The target is an acylphosphatase from Saccharospirillaceae.

Target sequence: MLCMKAWVYGKVQGVGYRMYCRKRARELGVAGYAQNLPDGRVEVLMYGEEDALSAMIDSLHEGPRFSQVLGVDVERVSTGETPPQGFMTG

Starting nanobody (VHH), numbered sequentially along the chain: QVQLQESGGGLVQAGGSLRLSCAASGGNRVIAHMAWFRQAPGKAREFAAGINAFNGRTDYEDSVKGRFTISRDNAKNTMYLQMNSLKPEDTAVYYCAAGNRYYGSVRLPESEYKYWGKGTQVTVSS

This is the structural model for those sequences.
């Protein structure tokens, strides 16, 4: 199990992006969250198996129909003592 | 910071093979794209082969297609370039390059590869 945080750039707010992330995360068994940032990016925390996280990141770049993703930055992060349960939108 | 270290270069006769390695270390950033570039004497540096770290897709410059194979080992955080059927025209310094921003493609503009190795010399004699 790995924990990663991603920042998604582009036309990604107000287009159903966070709900898309939740749907894909649940399909892949990825826990975490997707949250709009004030600067227009979406921040995504992902906890899961390595192959699931790779698939999730590829899905972050695809996005839903009306999004336009210009790029995704990803870092490894620590989850603390308790990994997240489920996938939330903020 | 992400650091890249190439190895495996050297002198080889035409028709021979070499395997280049690029070990990535350091930093918290997840490498999204990796590639080999090469620079022959008196020429601009050019893309040779690339790999998308998240979906495993690869791309090759036409002049090396079918002869070169790029791969990576996620457990060792290492990328490889298997070079077969080498020709004198393949003589160059080979650079490992990496980009941290994911674009979904395989080959990126050179400016998007933020991390570079020092390069390793490959010399192919006739």
């Amino acid at each position: 199990m790995l924990c990663m945080k991603a920042w998604v750039y582009g036309k990604v707010q107000g287009v159903g992006y966070r709900m898309y992330c939740r749907k894909r995360a649940r399909e892949l068994g990825v826990a975490g969250y997707a949250q709009n940032l004030p600067d227009g990016r979406v921040e995504v925390l992902m906890y899961g198996e390595e192959d699931a996280l790779s698939a999730m990141i590829d899905s972050l770049h695809e996005g839903p129909r009306f999004s336009q993703v210009l790029g995704v930055d990803v870092e490894r992060v620590s989850t603390g003592e308790t990994p997240p349960q489920g996938f939330m939108t903020g | 910071q992400v650091q890249l270290q190439e190895s495996g270069g050297g002198l080889v006769q035409a028709g021979g093979s070499l395997r280049l390695s690029c070990a990535a270390s350091g930093g918290n950033r997840v490498i999204a794209h990796m590639a080999w570039f090469r620079q022959a004497p008196g020429k601009a540096r050019e893309f040779a082969a690339g790999i998308n770290a998240f979906n495993g897709r690869t791309d090759y410059e036409d002049s090396v297609k079918g002869r070169f194979t790029i791969s990576r080992d996620n457990a060792k955080n290492t990328m490889y370039l298997q070079m077969n059927s080498l020709k004198p025209e393949d003589t160059a310094v080979y650079y490992c390059a990496a980009g941290n921003r994911y674009y979904g493609s395989v080959r990126l503009p050179e400016s998007e590869y933020k991390y570079w190795g020092k390069g390793t010399q490959v010399t192919v004699s006739s």

All structures and changes in binding described here are computed predictions, not laboratory measurements.

## Variant 1: N28->K, R101->L, Y102->E

The starting design is the first template. Its N28, in CDR1, makes a backbone hydrogen bond with target R76. In CDR3, R101 lies against target Y9, G71 and D73, hydrogen-bonding to Y9 and forming a salt bridge with D73. Binder Y102 rests on target I57, D58, H61 and V72, with hydrogen bonds to D58 and the V72 backbone.

The predicted effect is strongly negative, and the variant has no reliable placement on the target. Leucine cannot form a salt bridge, and glutamate may be repelled by target D58, but the three effects cannot be separated.

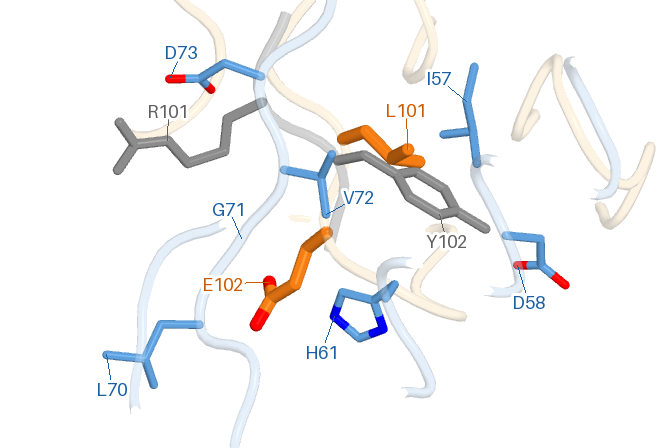
Y102->E and R101->L are laid onto the template's pose near target D58, H61 and D73, with old side chains gray, new ones orange and target residues blue. Throughout, dashed lines are the polar contacts of just the one model drawn; a bond that most other predictions lack is treated as absent in the text.

## Variant 2: R29->V

Binder R29, in CDR1, forms a salt bridge with E75 on a target strand. With valine here, the design scores far below the template. Its binding mode becomes uncertain, perhaps because a short, neutral side chain gives up a charge pairing that helps position this template.

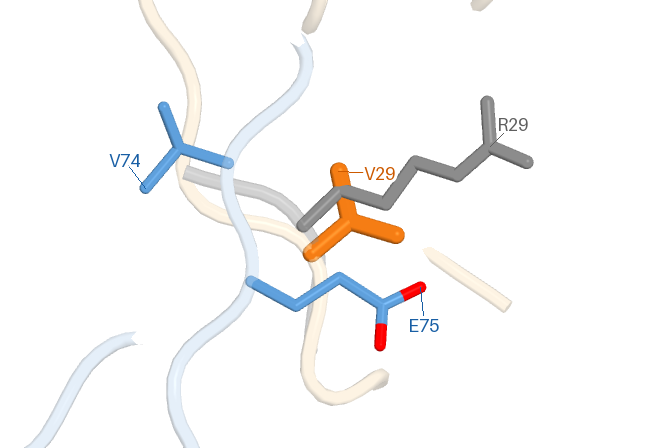
R29->V is shown beside target V74 and E75.

## Variant 3: N28->R, F54->M, Y102->N

Binder N28 bonds to the backbone of target R76, F54 in CDR2 leans on target helix residues S54 and I57, and Y102 spans helix and strand. This combination comes out far behind in the prediction, without a dependable pose. Losing two aromatic rings plausibly removes useful packing, though no single mutation can be blamed.

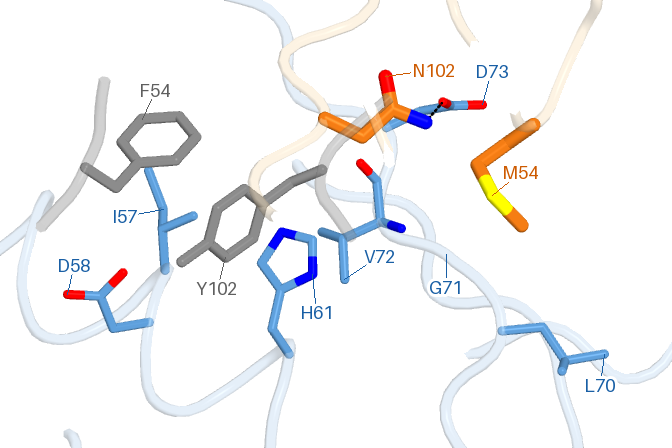
Y102->N and F54->M appear with target residues including I57, D58, H61 and V72.

## Variant 4: N55->R

In CDR2, binder N55 only grazes target D58. The mutation is expected to reduce affinity sharply. Arginine seems a natural partner for aspartate, but no convincing complex emerges, and the contacts do not explain why. A nearby opposite charge is evidently not enough in this template.

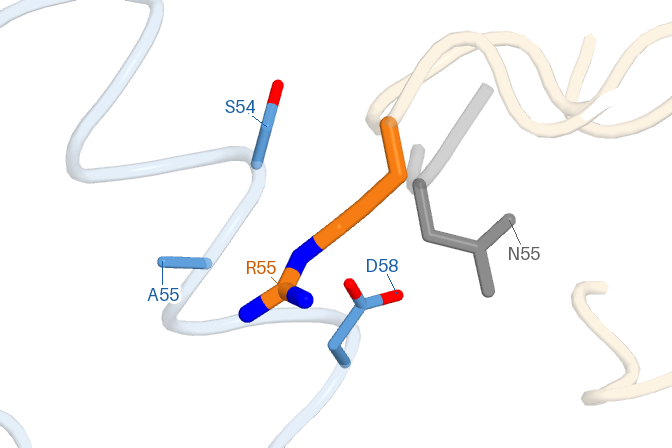
N55->R is drawn with target S54, A55 and D58.

## Variant 5: R57->S

Binder R57, also in CDR2, has no lasting contact with the target. By the score, the serine variant is greatly inferior, and its position on the target is unresolved. No lost contact accounts for this; an indirect effect on loop shape or overall charge is possible.

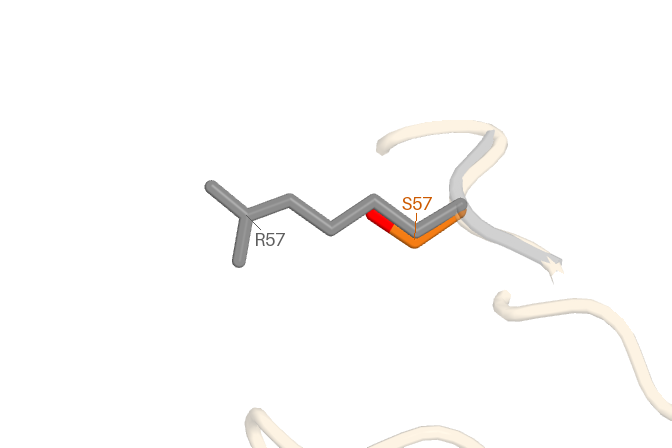
R57->S is laid onto the template's pose, with no target residue close enough to draw.

## Variant 6: N28->Q

Binder N28 meets target R76 through a hydrogen bond between backbones. Lengthening its side chain by one carbon has a large negative predicted effect and leaves the pose in doubt. Glutamine could make the same bond, so the cause may be loop geometry: asparagine adopts some backbone shapes more readily than glutamine does.

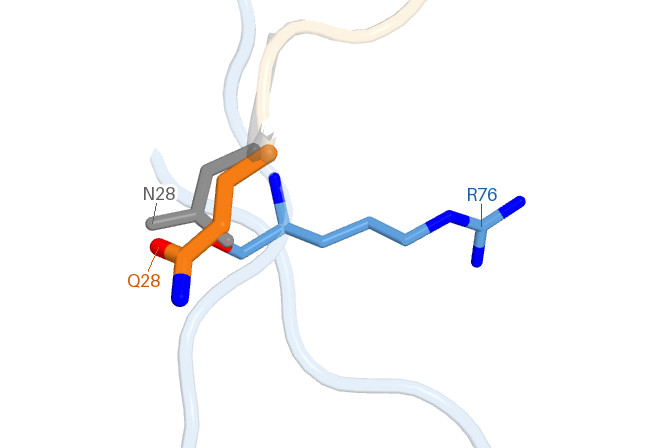
N28->Q is shown next to target R76.

## Variant 7: G104->H

Binder G104, in CDR3, brushes target H61. Histidine here puts the design far behind in the prediction, with no trustworthy binding mode. Glycine takes little room and permits tight turns, so a ring may crowd the target helix or distort the loop.

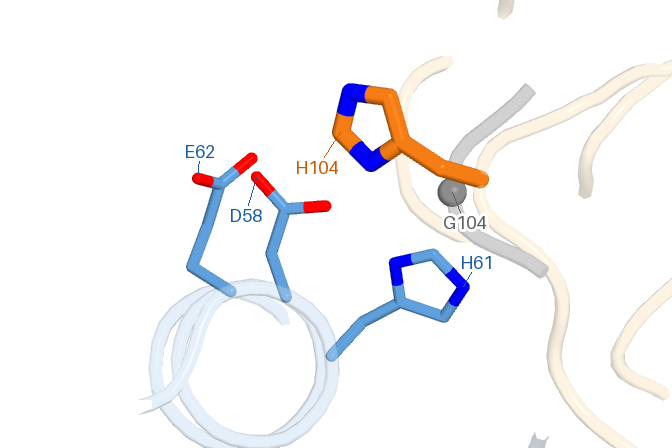
G104->H appears alongside target D58, H61 and E62.

## Variant 8: F54->Y

The ring of binder F54 sits against target S54 and I57. Adding a hydroxyl is expected to reduce affinity greatly, and the complex is no longer predicted with confidence. The site may lack room or a hydrogen-bond partner for the extra polar group.

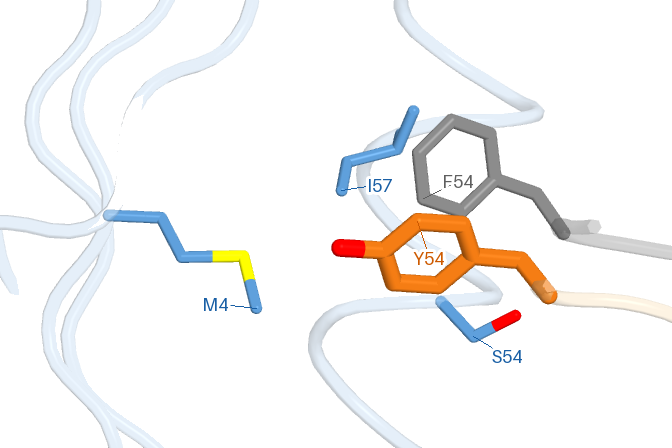
F54->Y is drawn with target M4, S54 and I57.

## Variant 9: Y102->R

Binder Y102 covers target I57, D58, H61 and V72 and hydrogen-bonds to D58 and V72. The arginine variant scores far below the template and finds no dependable pose. Although arginine could pair with target D58, its flexible, charged side chain is probably a poor substitute for a ring lying against nonpolar I57 and V72.

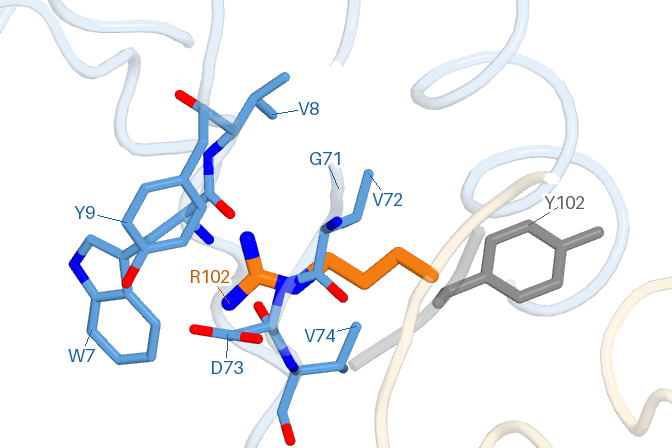
Y102->R is laid onto the template's pose, with target residues including Y9, V72 and D73.

## Variant 10: A53->V, N55->R, V106->T

Binder A53 in CDR2 and V106 in CDR3 make no consistent target contact, while N55 lightly touches target D58. The predicted effect is strongly positive, and this variant becomes the template.

Binder R55 now lies against target D58 and forms a salt bridge with it, while V53 and T106 remain without persistent contacts. Elsewhere, binder R29 loses its salt bridge to target E75, R101 its hydrogen bond to target Y9, and Y103 its packing against target L70. Those contacts are therefore dispensable in this setting.

Since N55->R alone scores far below the starting design, it cannot take sole credit. One or both companion mutations may shape the loops so that the arginine becomes useful.

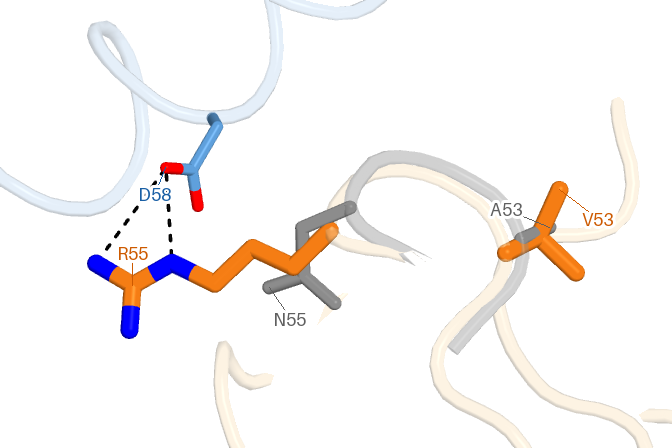
N55->R and A53->V are shown with target D58.

## Variant 11: R55->E, Y102->T, Y103->A

In the new template, binder R55 pairs with target D58, Y102 spans helix and strand, and the Y103 backbone hydrogen-bonds to target H61. These mutations are expected to reduce affinity severely, and no credible pose remains. Placing a negative charge near target D58 and removing two rings could each contribute.

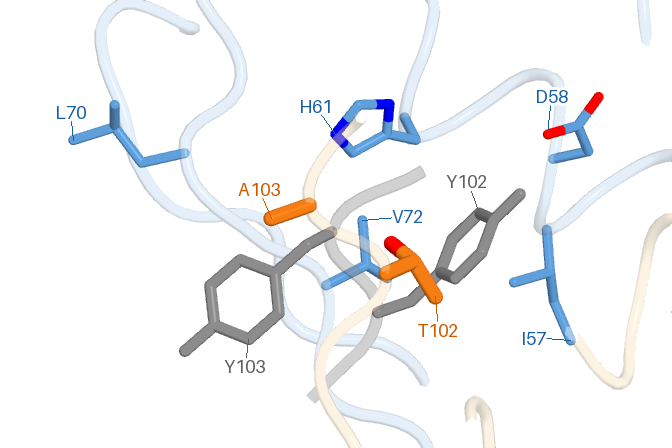
Y102->T and Y103->A are laid onto the template's pose near target I57, D58, H61, L70 and V72.

## Variant 12: R55->Q, R101->N, Y102->F

Binder R55 and R101 form salt bridges with target D58 and D73, respectively, and Y102 also hydrogen-bonds to D58. The variant is far inferior by the score, with an uncertain placement. The neutral amides cannot form salt bridges and phenylalanine lacks the hydroxyl, so the combined loss of polar anchors is a likely cause.

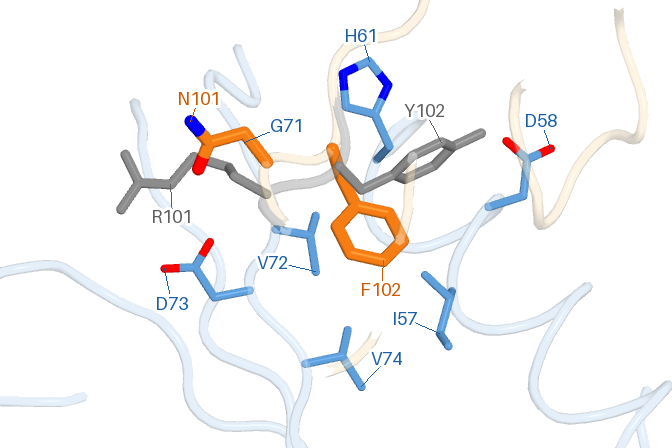
Y102->F and R101->N appear with target residues including D58, H61, V72 and D73.

## Variant 13: Y102->R

Binder Y102 keeps its contacts with target I57, D58, H61 and V72 in this template, where R55 also engages D58. Arginine again comes out far behind in the prediction, without a settled binding mode. The same result in two backgrounds suggests that positive charge cannot replace the tyrosine's fit.

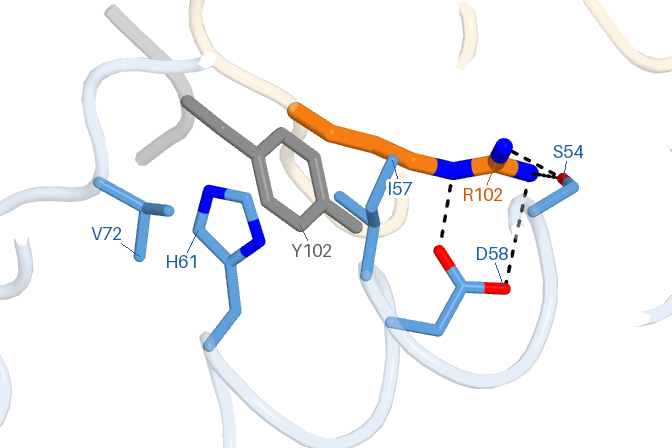
Y102->R is drawn with target S54, I57, D58, H61 and V72.

## Variant 14: R55->K

Binder R55 rests against target D58 in a salt bridge. With lysine, predicted affinity is essentially unchanged, and the template keeps arginine. K55 preserves both the packing and the salt bridge, suggesting that in this background a long, positive side chain matters more than arginine's particular shape.

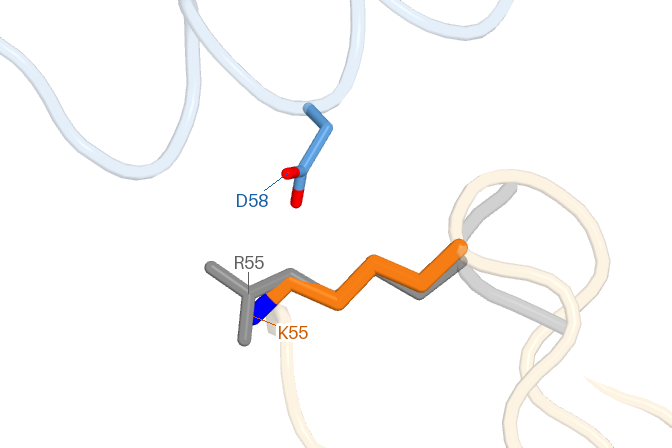
R55->K is shown beside target D58.

## Variant 15: F54->Y, N100->F, Y102->F

Binder F54 contacts target S54 and I57, N100 in CDR3 skims target V72 and D73, and Y102 packs between helix and strand while bonding to target D58. The predicted effect is strongly negative, and the pose is unreliable. F54->Y, already costly alone in the starting design, might suffice to explain this. Added bulk at binder position 100 and the missing hydroxyl at 102 may also matter.

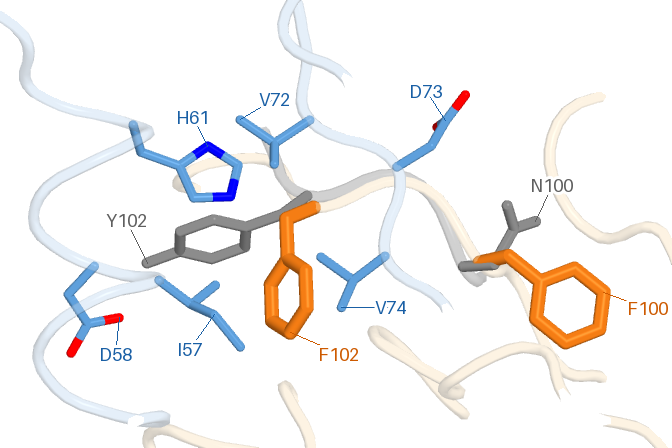
Y102->F and N100->F appear with target residues including D58, V72, D73 and V74.

## Variant 16: P109->S

Binder P109, in CDR3, makes no sustained contact with the target. Serine here is expected to enhance affinity, and the variant becomes the template. S109 has no regular target contact either, so direct interactions do not explain the gain. Removing proline's backbone constraint may let the loop settle more favorably.

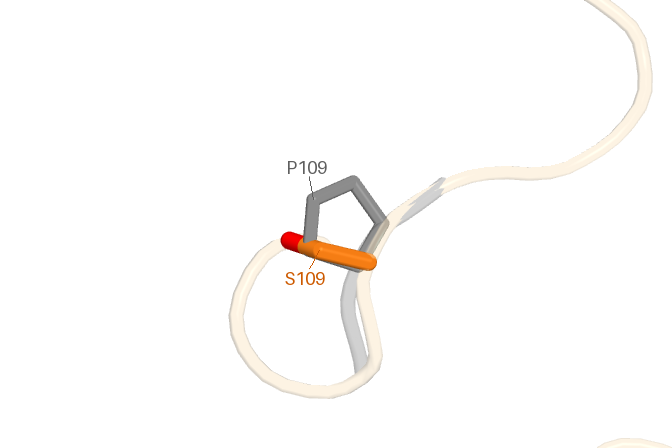
P109->S is shown with no target residue near enough to draw.

## The best design and what the target favors

The best design is variant 16, which carries A53->V, N55->R, V106->T and P109->S. It scores far above the starting design, and its interface is predicted with confidence.

Final sequence: QVQLQESGGGLVQAGGSLRLSCAASGGNRVIAHMAWFRQAPGKAREFAAGINVFRGRTDYEDSVKGRFTISRDNAKNTMYLQMNSLKPEDTAVYYCAAGNRYYGSTRLSESEYKYWGKGTQVTVSS

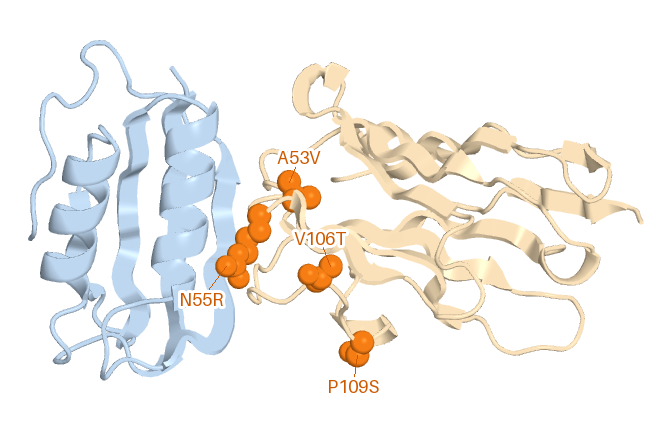
The whole final complex shows the target in pale blue, the binder in pale orange and the side chains that differ from the start as orange spheres.

The predictions favor a binder that grips a target strand and the neighboring helix together. Along the strand, binder N28, V30 and Y102 make backbone-to-backbone hydrogen bonds with target R76, V74 and V72, respectively, and the R29 backbone also bonds to R76. The small, nonpolar V30 nestles against target M4, V74, E75 and R76. On the helix, the models prefer phenylalanine at binder position 54 against target S54 and I57, and tyrosine at 102 across target I57, D58 and H61. The backbone of binder Y103 adds a bond to target H61.

Two target aspartates take positive partners. D73 pairs with binder R101, which also hydrogen-bonds to target Y9 in the final model. D58 accepts arginine or lysine at binder position 55, though a predicted benefit appears only in designs that also carry V53 and T106. Serine is favored over proline at binder position 109, away from the contact surface.

In the binder, the predictions argue against arginine at 102, a hydroxyl on F54 and bulk at G104. They also favor keeping N28, R29 and R57, even where side-chain contacts reveal no clear role. Combinations that strip rings or positive charges from the interface all fare poorly in the models.